The target was the RNA 2',3'-cyclic phosphodiesterase of Alcanivorax.

Target sequence: MRCFIGVHVAGRLSQDCRMLAMGLPAATPRPNLHMTLAFLGERPQGFIDKLCPALSVTAAQTSPFTLTFDRCEPFPAAQGPFLALTTDAPPQLLVLHQRIWDTLVNFGVIRESRALRPHITLAKPGQSMSIKEGQWPLPVNEICLYASEPGQQGGAPSYRPLSRFALADG

Starting minibinder sequence: MKISEMSFEELRKELSILQYKVNNLKLTSEEYREIFKIAKKMFSAVLDAEEKDEELEESIFKLGRKIVKKTKNDPNFNYEELL

This is the structural model for those sequences.
């Protein structure tokens, strides 16, 4: 199954994301809103079963924090194709990301060479969009392992939570 | 009555009226703009509600999407101003 690790977007932030995407094509459905931390690719159930206890330990090493997104902009490039909330990665997120990848490498996942670019994908517009500045806080209290399931008849993929791993107060 | 005070039943009735107008009438740029502003207020109200109504939420979103599609070539309509 295709898997990734991310932070689920819910509550007020999910409402703000939906309002920002109103009228836009291929808008992210509210259940799918997330920030990706690591792509795992295609993995068998046995791999997932062994990884989950290790991710639980990894998550518990980092205290919860709030990540505030401050731009709504074309992503990954100036021409898109997406519209996303973005921000620069603060130290707390970089540490969490590094710990996740140290765990994944121990399980044989090839380390991603590109730097983390924190983002929440809102939609896929048919044209360039203006940059908007703002303050959109994301509470980071847990990480989630998702299965990415293909959409029916070319629809948006479905992201099914497989497991959630709480961060712990240090 | 203000949109923030409407029940989901009242919002569904208003949505039906707006859907009819967008689907069946030839509207001016200003009329599209006003309907989109109303749809945003309705969407905000549904999103803020304690109870969720995913069908109503998506129906209002689709109305907004339809307006943007119908106005994509209108030089007097800039949907980015309404986001």
């Amino acid at each position: 199954m295709r898997c990734f690790i991310g932070v689920h977007v819910a509550g007020r932030l999910s409402q703000d994301c939906r309002m920002l995407a109103m009228g836009l094509p291929a808008a992210t459905p509210r259940p799918n809103l997330h920030m990706t931390l690591a792509f795992l690719g295609e993995r068998p159930q046995g791999f997932i079963d062994k990884l989950c206890p290790a991710l639980s330990v990894t998550a518990a090493q980092t205290s919860p924090f709030t990540l505030t997104f401050d731009r709504c902009e074309p992503f990954p490039a100036a021409q898109g194709p997406f519209l996303a909330l973005t921000t620069d990665a603060p130290p707390q997120l970089l540490v969490l990301h590094q710990r996740i990848w140290d765990t994944l490498v121990n399980f044989g996942v090839i380390r991603e060479s590109r730097a983390l670019r924190p983002h929440i994908t809102l939609a896929k517009p048919g044209q360039s969009m203006s940059i908007k500045e703002g303050q959109w806080p994301l509470p980071v209290n847990e990480i989630c392992l998702y299965a990415s399931e293909p959409g029916q008849q070319g629809g948006a993929p479905s992201y099914r939570p497989l497991s959630r791993f709480a961060l712990a107060d240090g | 009555m203000k949109i923030s005070e409407m029940s989901f039943e009242e919002l569904r009735k208003e949505l039906s009226i707006l859907q009819y107008k967008v689907n069946n009438l030839k509207l001016t740029s200003e009329e599209y703009r006003e309907i989109f502003k109303i749809a945003k207020k309705m969407f905000s109200a549904v999103l803020d509600a304690e109870e969720k109504d995913e069908e109503l939420e998506e129906s209002i979103f689709k109305l907004g999407r339809k307006i943007v599609k119908k106005t994509k070539n209108d030089p007097n309509f800039n949907y980015e101003e309404l986001l």

All structures and changes in binding described here were predicted, not measured.

The first trial changed binder phenylalanine 61 to leucine, and the variant was expected to bind more weakly than the parent sequence. From helix 3, Phe61 had rested against target Arg18, Ala21, Met22 and Ala27, whereas leucine reached only Met22. The smaller side chain probably could not span this patch, and the edit was dropped.

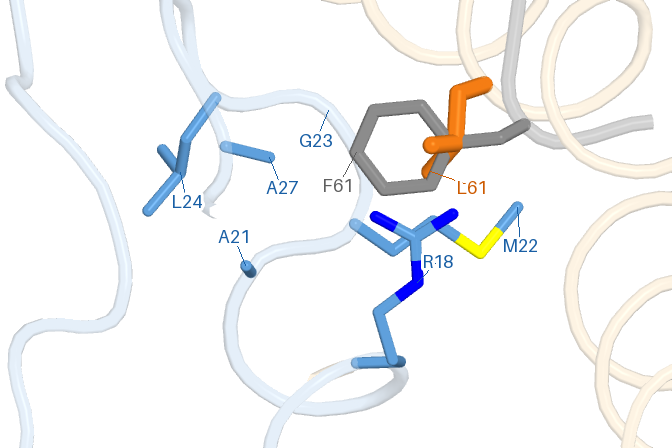
Phenylalanine 61 to leucine, with the old side chain in gray, the new one in orange, and target residues including Arg18, Ala21, Met22 and Ala27 in blue. Only one of the repeated predictions is pictured each time, with dashes for its possible hydrogen bonds; only those that persist from model to model count as bonds in the text.

For leucine 47 to phenylalanine, the predicted result was essentially unaffected binding. This helix 2 residue gave up a backbone hydrogen bond to target Gln15 and contact with Met19, lying instead against target Ser14, Gln15 and Arg30. Gains and losses may have balanced, and leucine stayed.

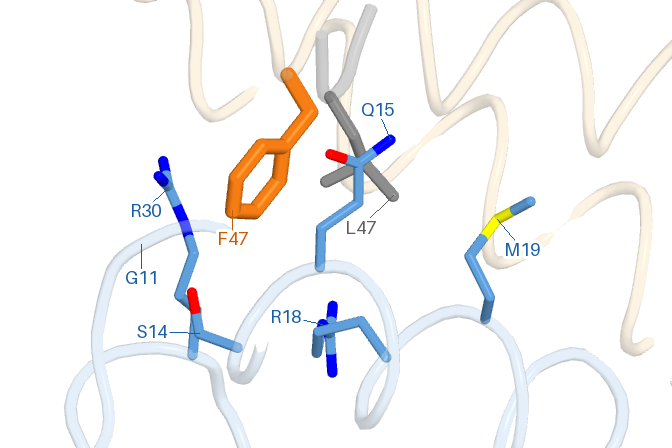
Leucine 47 to phenylalanine, near target Ser14, Gln15, Met19 and Arg30.

In the modelled complex, lysine 52 to glutamine was roughly affinity-neutral. This binder loop position, previously without a stable contact, formed a hydrogen bond to target Arg30. Such a bond may gain little over hydrogen bonding to water, and the edit was not kept.

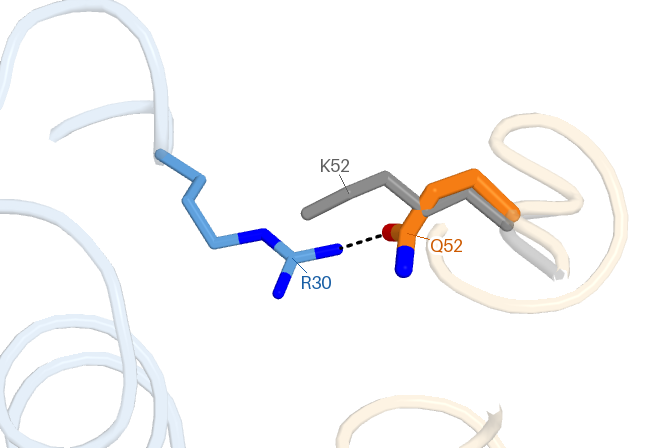
Lysine 52 to glutamine, beside target Arg30.

Changing serine 44 to glutamate left predicted target engagement comparable to that of the parent sequence. Both side chains leaned from helix 2 onto target Met19, and the added charge found no partner. Serine was retained.

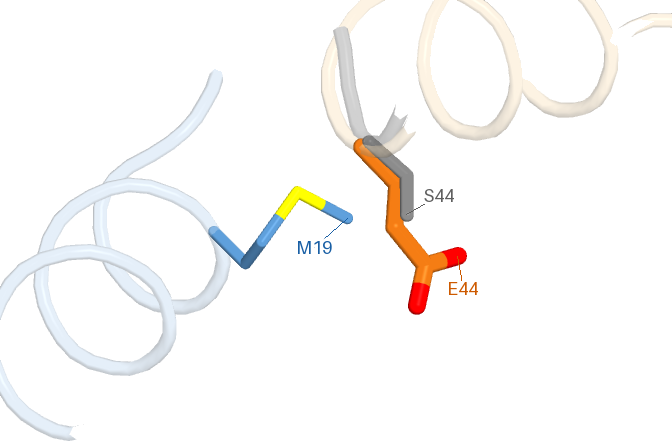
Serine 44 to glutamate, beside target Met19.

With glutamate 57 to histidine, computed binding strength was lower than for the parent sequence. The helix 3 glutamate had formed salt bridges with target Arg18 and Arg30, while histidine only grazed Arg18. Losing the negative charge between these arginines was the likely cost, and the edit was discarded.

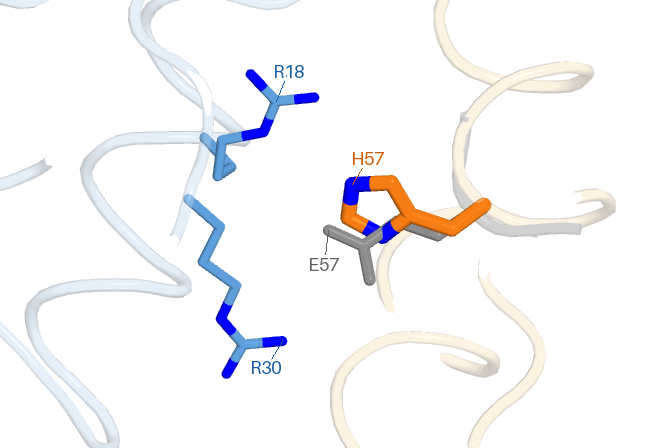
Glutamate 57 to histidine, with target Arg18 and Arg30.

Versus the parent sequence, the lysine 52 to arginine variant was predicted to bind about equally well. Unlike lysine, arginine settled against target Arg30, but this brought positive charges together. Repulsion may have offset the added contact, and lysine remained.

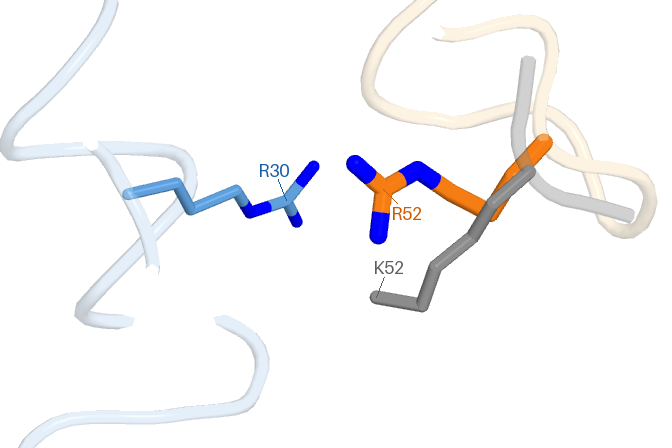
Lysine 52 to arginine, beside target Arg30.

The alanine 39 to tryptophan variant was expected to bind about as tightly as the parent sequence. Alanine, in helix 2, had only brushed target Met22, whereas tryptophan covered both Met19 and Met22. However, the binder shifted, and its Lys40 and Phe43 both lost contact with target Met22. The bulky ring seemed to redistribute packing without improving it and was not adopted.

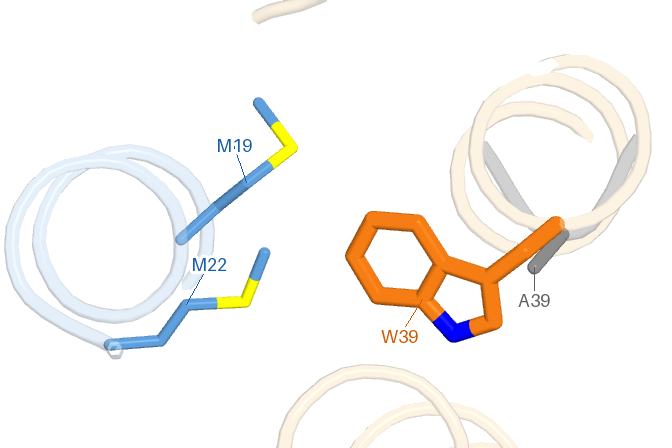
Alanine 39 to tryptophan, with target Met19 and Met22 and the old binder superimposed on the new pose.

For lysine 40 to isoleucine, the prediction was poorer binding. Lysine had stretched from helix 2 across target Met19 and Met22, but isoleucine touched only Met19. Reach therefore appeared to matter more here than hydrophobicity alone, and the edit was dropped.

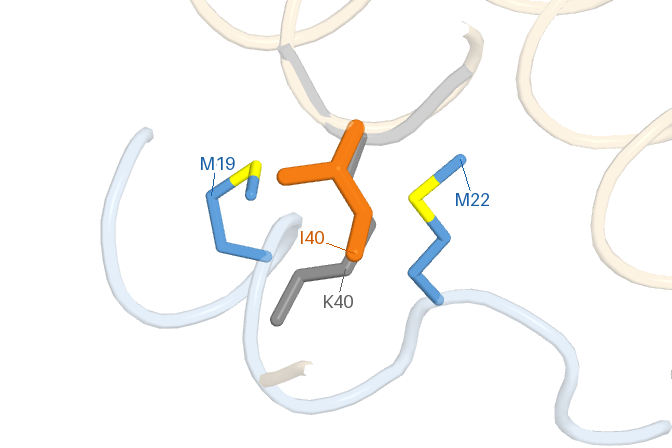
Lysine 40 to isoleucine, with target Met19 and Met22.

Arginine 65 to histidine was an affinity-reducing edit in the modelled complex. The helix 3 arginine had lain along the target loop of Gly23, Leu24 and Pro25. Histidine lost the Leu24 contact, plausibly because it was too short to follow the loop, so arginine stayed.

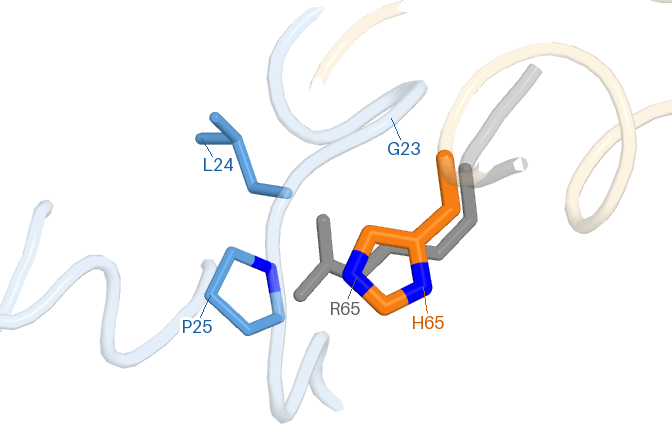
Arginine 65 to histidine, with target Gly23, Leu24 and Pro25.

After the edit of lysine 40 to tyrosine, predicted engagement was comparable to that of the parent sequence. Tyrosine preserved contact with both target Met19 and Met22, supporting the idea that this position needed to span the pair. It offered no clear gain and was not kept.

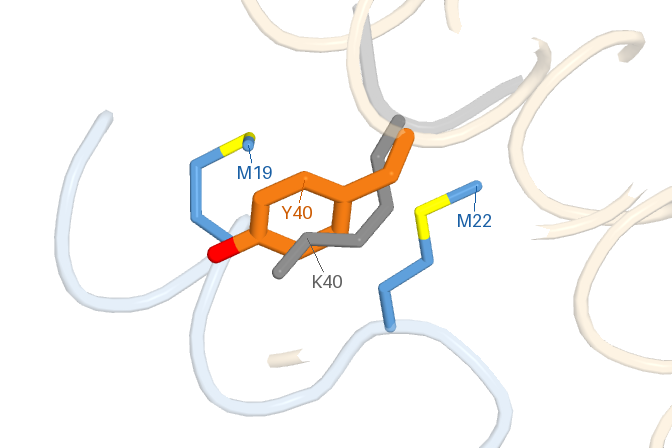
Lysine 40 to tyrosine, with target Met19 and Met22.

Computed binding strength for leucine 83 to lysine seemed level with that of the parent sequence. The binder's terminal leucine had touched target Met22 and Leu24, while lysine made no lasting contact. This packing apparently contributed little, although leucine was retained.

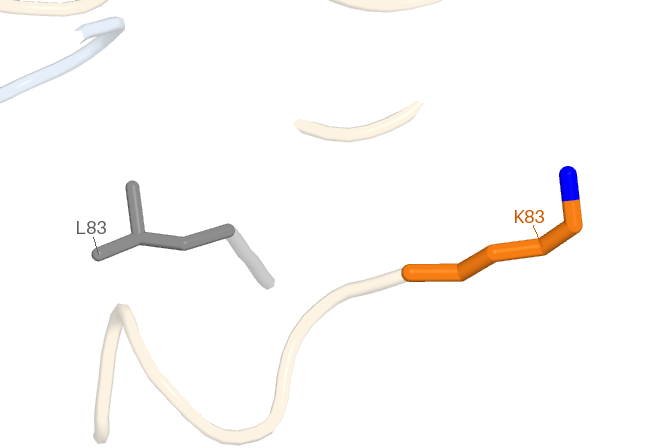
Leucine 83 to lysine, with the old binder superimposed on the new pose and no target residue near enough to be drawn.

Relative to the parent sequence, the lysine 40 to arginine variant was predicted to bind better. Arginine still lay across target Met19 and Met22 and added a hydrogen bond to the Met19 backbone. Binder Leu47 also gained contact with target Arg18, but that had happened in earlier trials without improvement, making the hydrogen bond the likelier cause. This variant became the parent sequence.

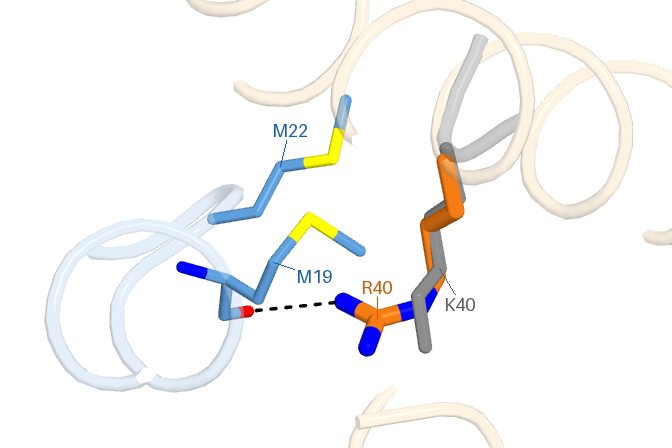
Lysine 40 to arginine, with target Met19 and Met22.

The glutamate 57 to lysine variant was expected to bind far more weakly than the new parent sequence. The salt bridges to target Arg18 and Arg30 vanished, and lysine lay against target Gln15 with its positive charge near Arg30. The binder shifted, breaking the hydrogen bonds made by its Arg40 and Leu47. Charge reversal probably added repulsion to the loss seen with histidine, and the edit was rejected.

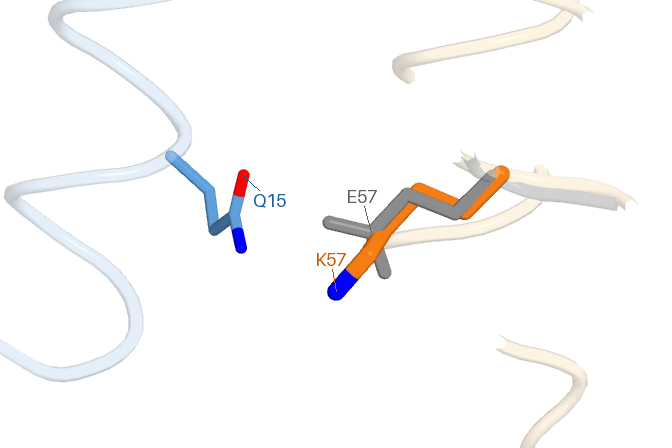
Glutamate 57 to lysine, with target Gln15 and the old binder superimposed on the new pose.

For tyrosine 79 to glutamate, the predicted result was much poorer binding. Tyrosine, in the binder's terminal loop, had rested on target Leu24, whereas glutamate found no stable partner. The backbone hydrogen bond from binder Leu83 to target Lys132 also disappeared. The ring may have anchored this loop on a nonpolar surface ill suited to a carboxylate, and tyrosine stayed.

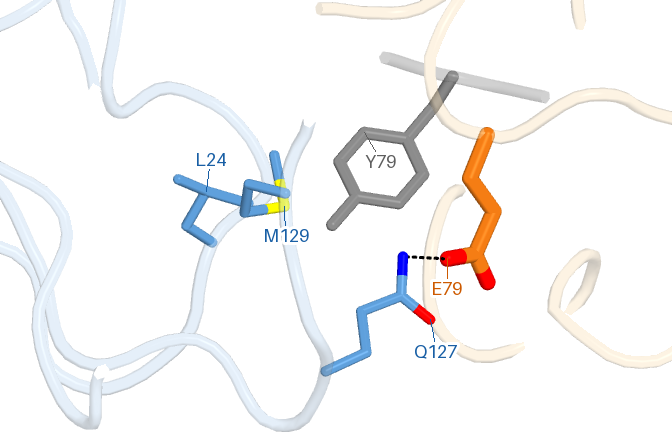
Tyrosine 79 to glutamate, with target Leu24, Gln127 and Met129.

In the modelled complex, aspartate 48 to lysine enhanced affinity. The helix 2 aspartate had formed a salt bridge with target Arg12, while lysine merely skimmed target Gln15. These contacts did not explain the improvement. The edit was carried forward alongside Arg40 in the parent sequence.

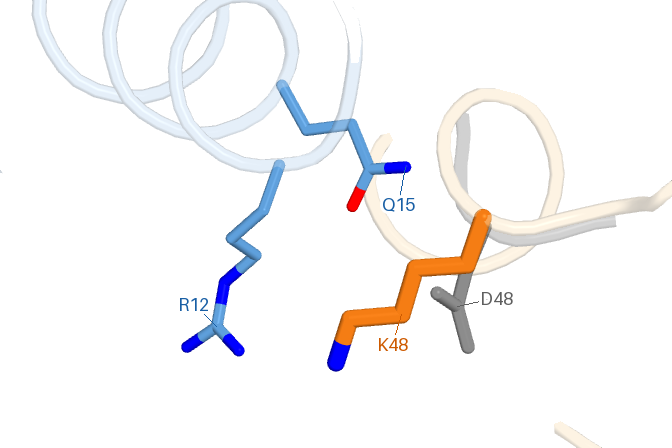
Aspartate 48 to lysine, with target Arg12 and Gln15.

Changing arginine 65 to tryptophan sharply reduced predicted engagement relative to the parent sequence. By this stage, arginine both lined the target loop from Gly23 to Pro25 and donated a hydrogen bond to the Gly23 backbone. Tryptophan kept only the Pro25 contact. As with histidine, a rigid ring seemed a poor substitute for a long, flexible side chain, and the edit was dropped.

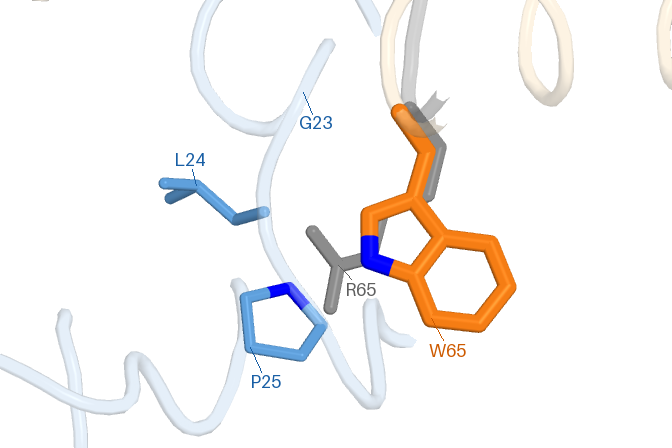
Arginine 65 to tryptophan, with target Gly23, Leu24 and Pro25.

With phenylalanine 43 to lysine, computed binding strength seemed far lower than for the parent sequence. The helix 2 phenylalanine had nestled against target Arg18, Met19 and Met22. The variant could not be placed reliably on the target, so its contacts were unknown. A positive charge was presumably unfavorable beside these methionines and the arginine, and phenylalanine was retained.

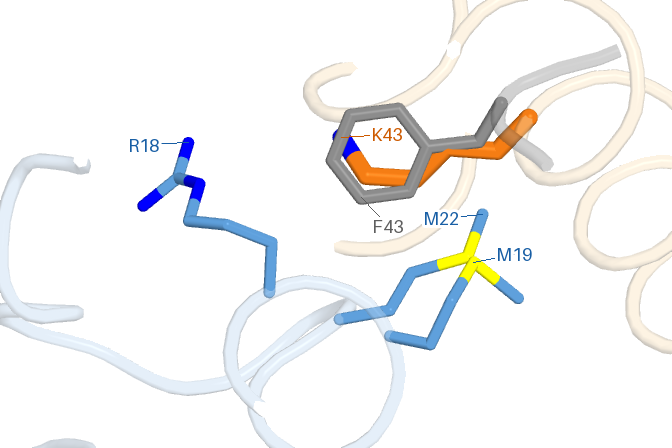
Phenylalanine 43 to lysine, with target Arg18, Met19 and Met22.

The best design combined lysine 40 to arginine with aspartate 48 to lysine. It was predicted to bind far better than the starting design, and its interface was modelled with confidence.

Final sequence: MKISEMSFEELRKELSILQYKVNNLKLTSEEYREIFKIARKMFSAVLKAEEKDEELEESIFKLGRKIVKKTKNDPNFNYEELL

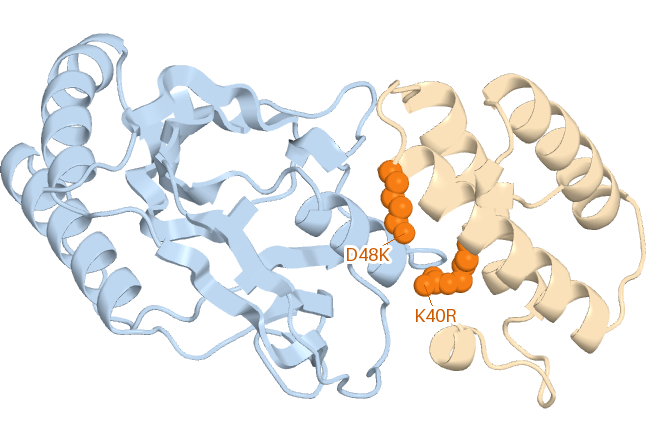
The final complex, with the target in pale blue, the binder in pale orange and the edited binder side chains, Arg40 and Lys48, as orange spheres.

Overall, the predictions favored a binder that covered the target helix around Arg18 and Met19 and the loop from Met22 to Pro25. On the binder, this meant aromatic rings at positions 43, 61 and 79 for nonpolar packing, and a negative charge at 57 to pair with target Arg18 and Arg30. Arginines were preferred at binder positions 40 and 65, where they combined long reach with hydrogen bonds to the target backbone, and lysine was preferred over aspartate at 48 for reasons that remained unclear. Binder positions 39, 44, 47, 52 and 83 tolerated the edits tried without benefiting from them. The predictions argued against charged replacements at 43 or 79, shorter aliphatic side chains at 40 or 61, rings at 65, and removing or, especially, reversing the charge at 57.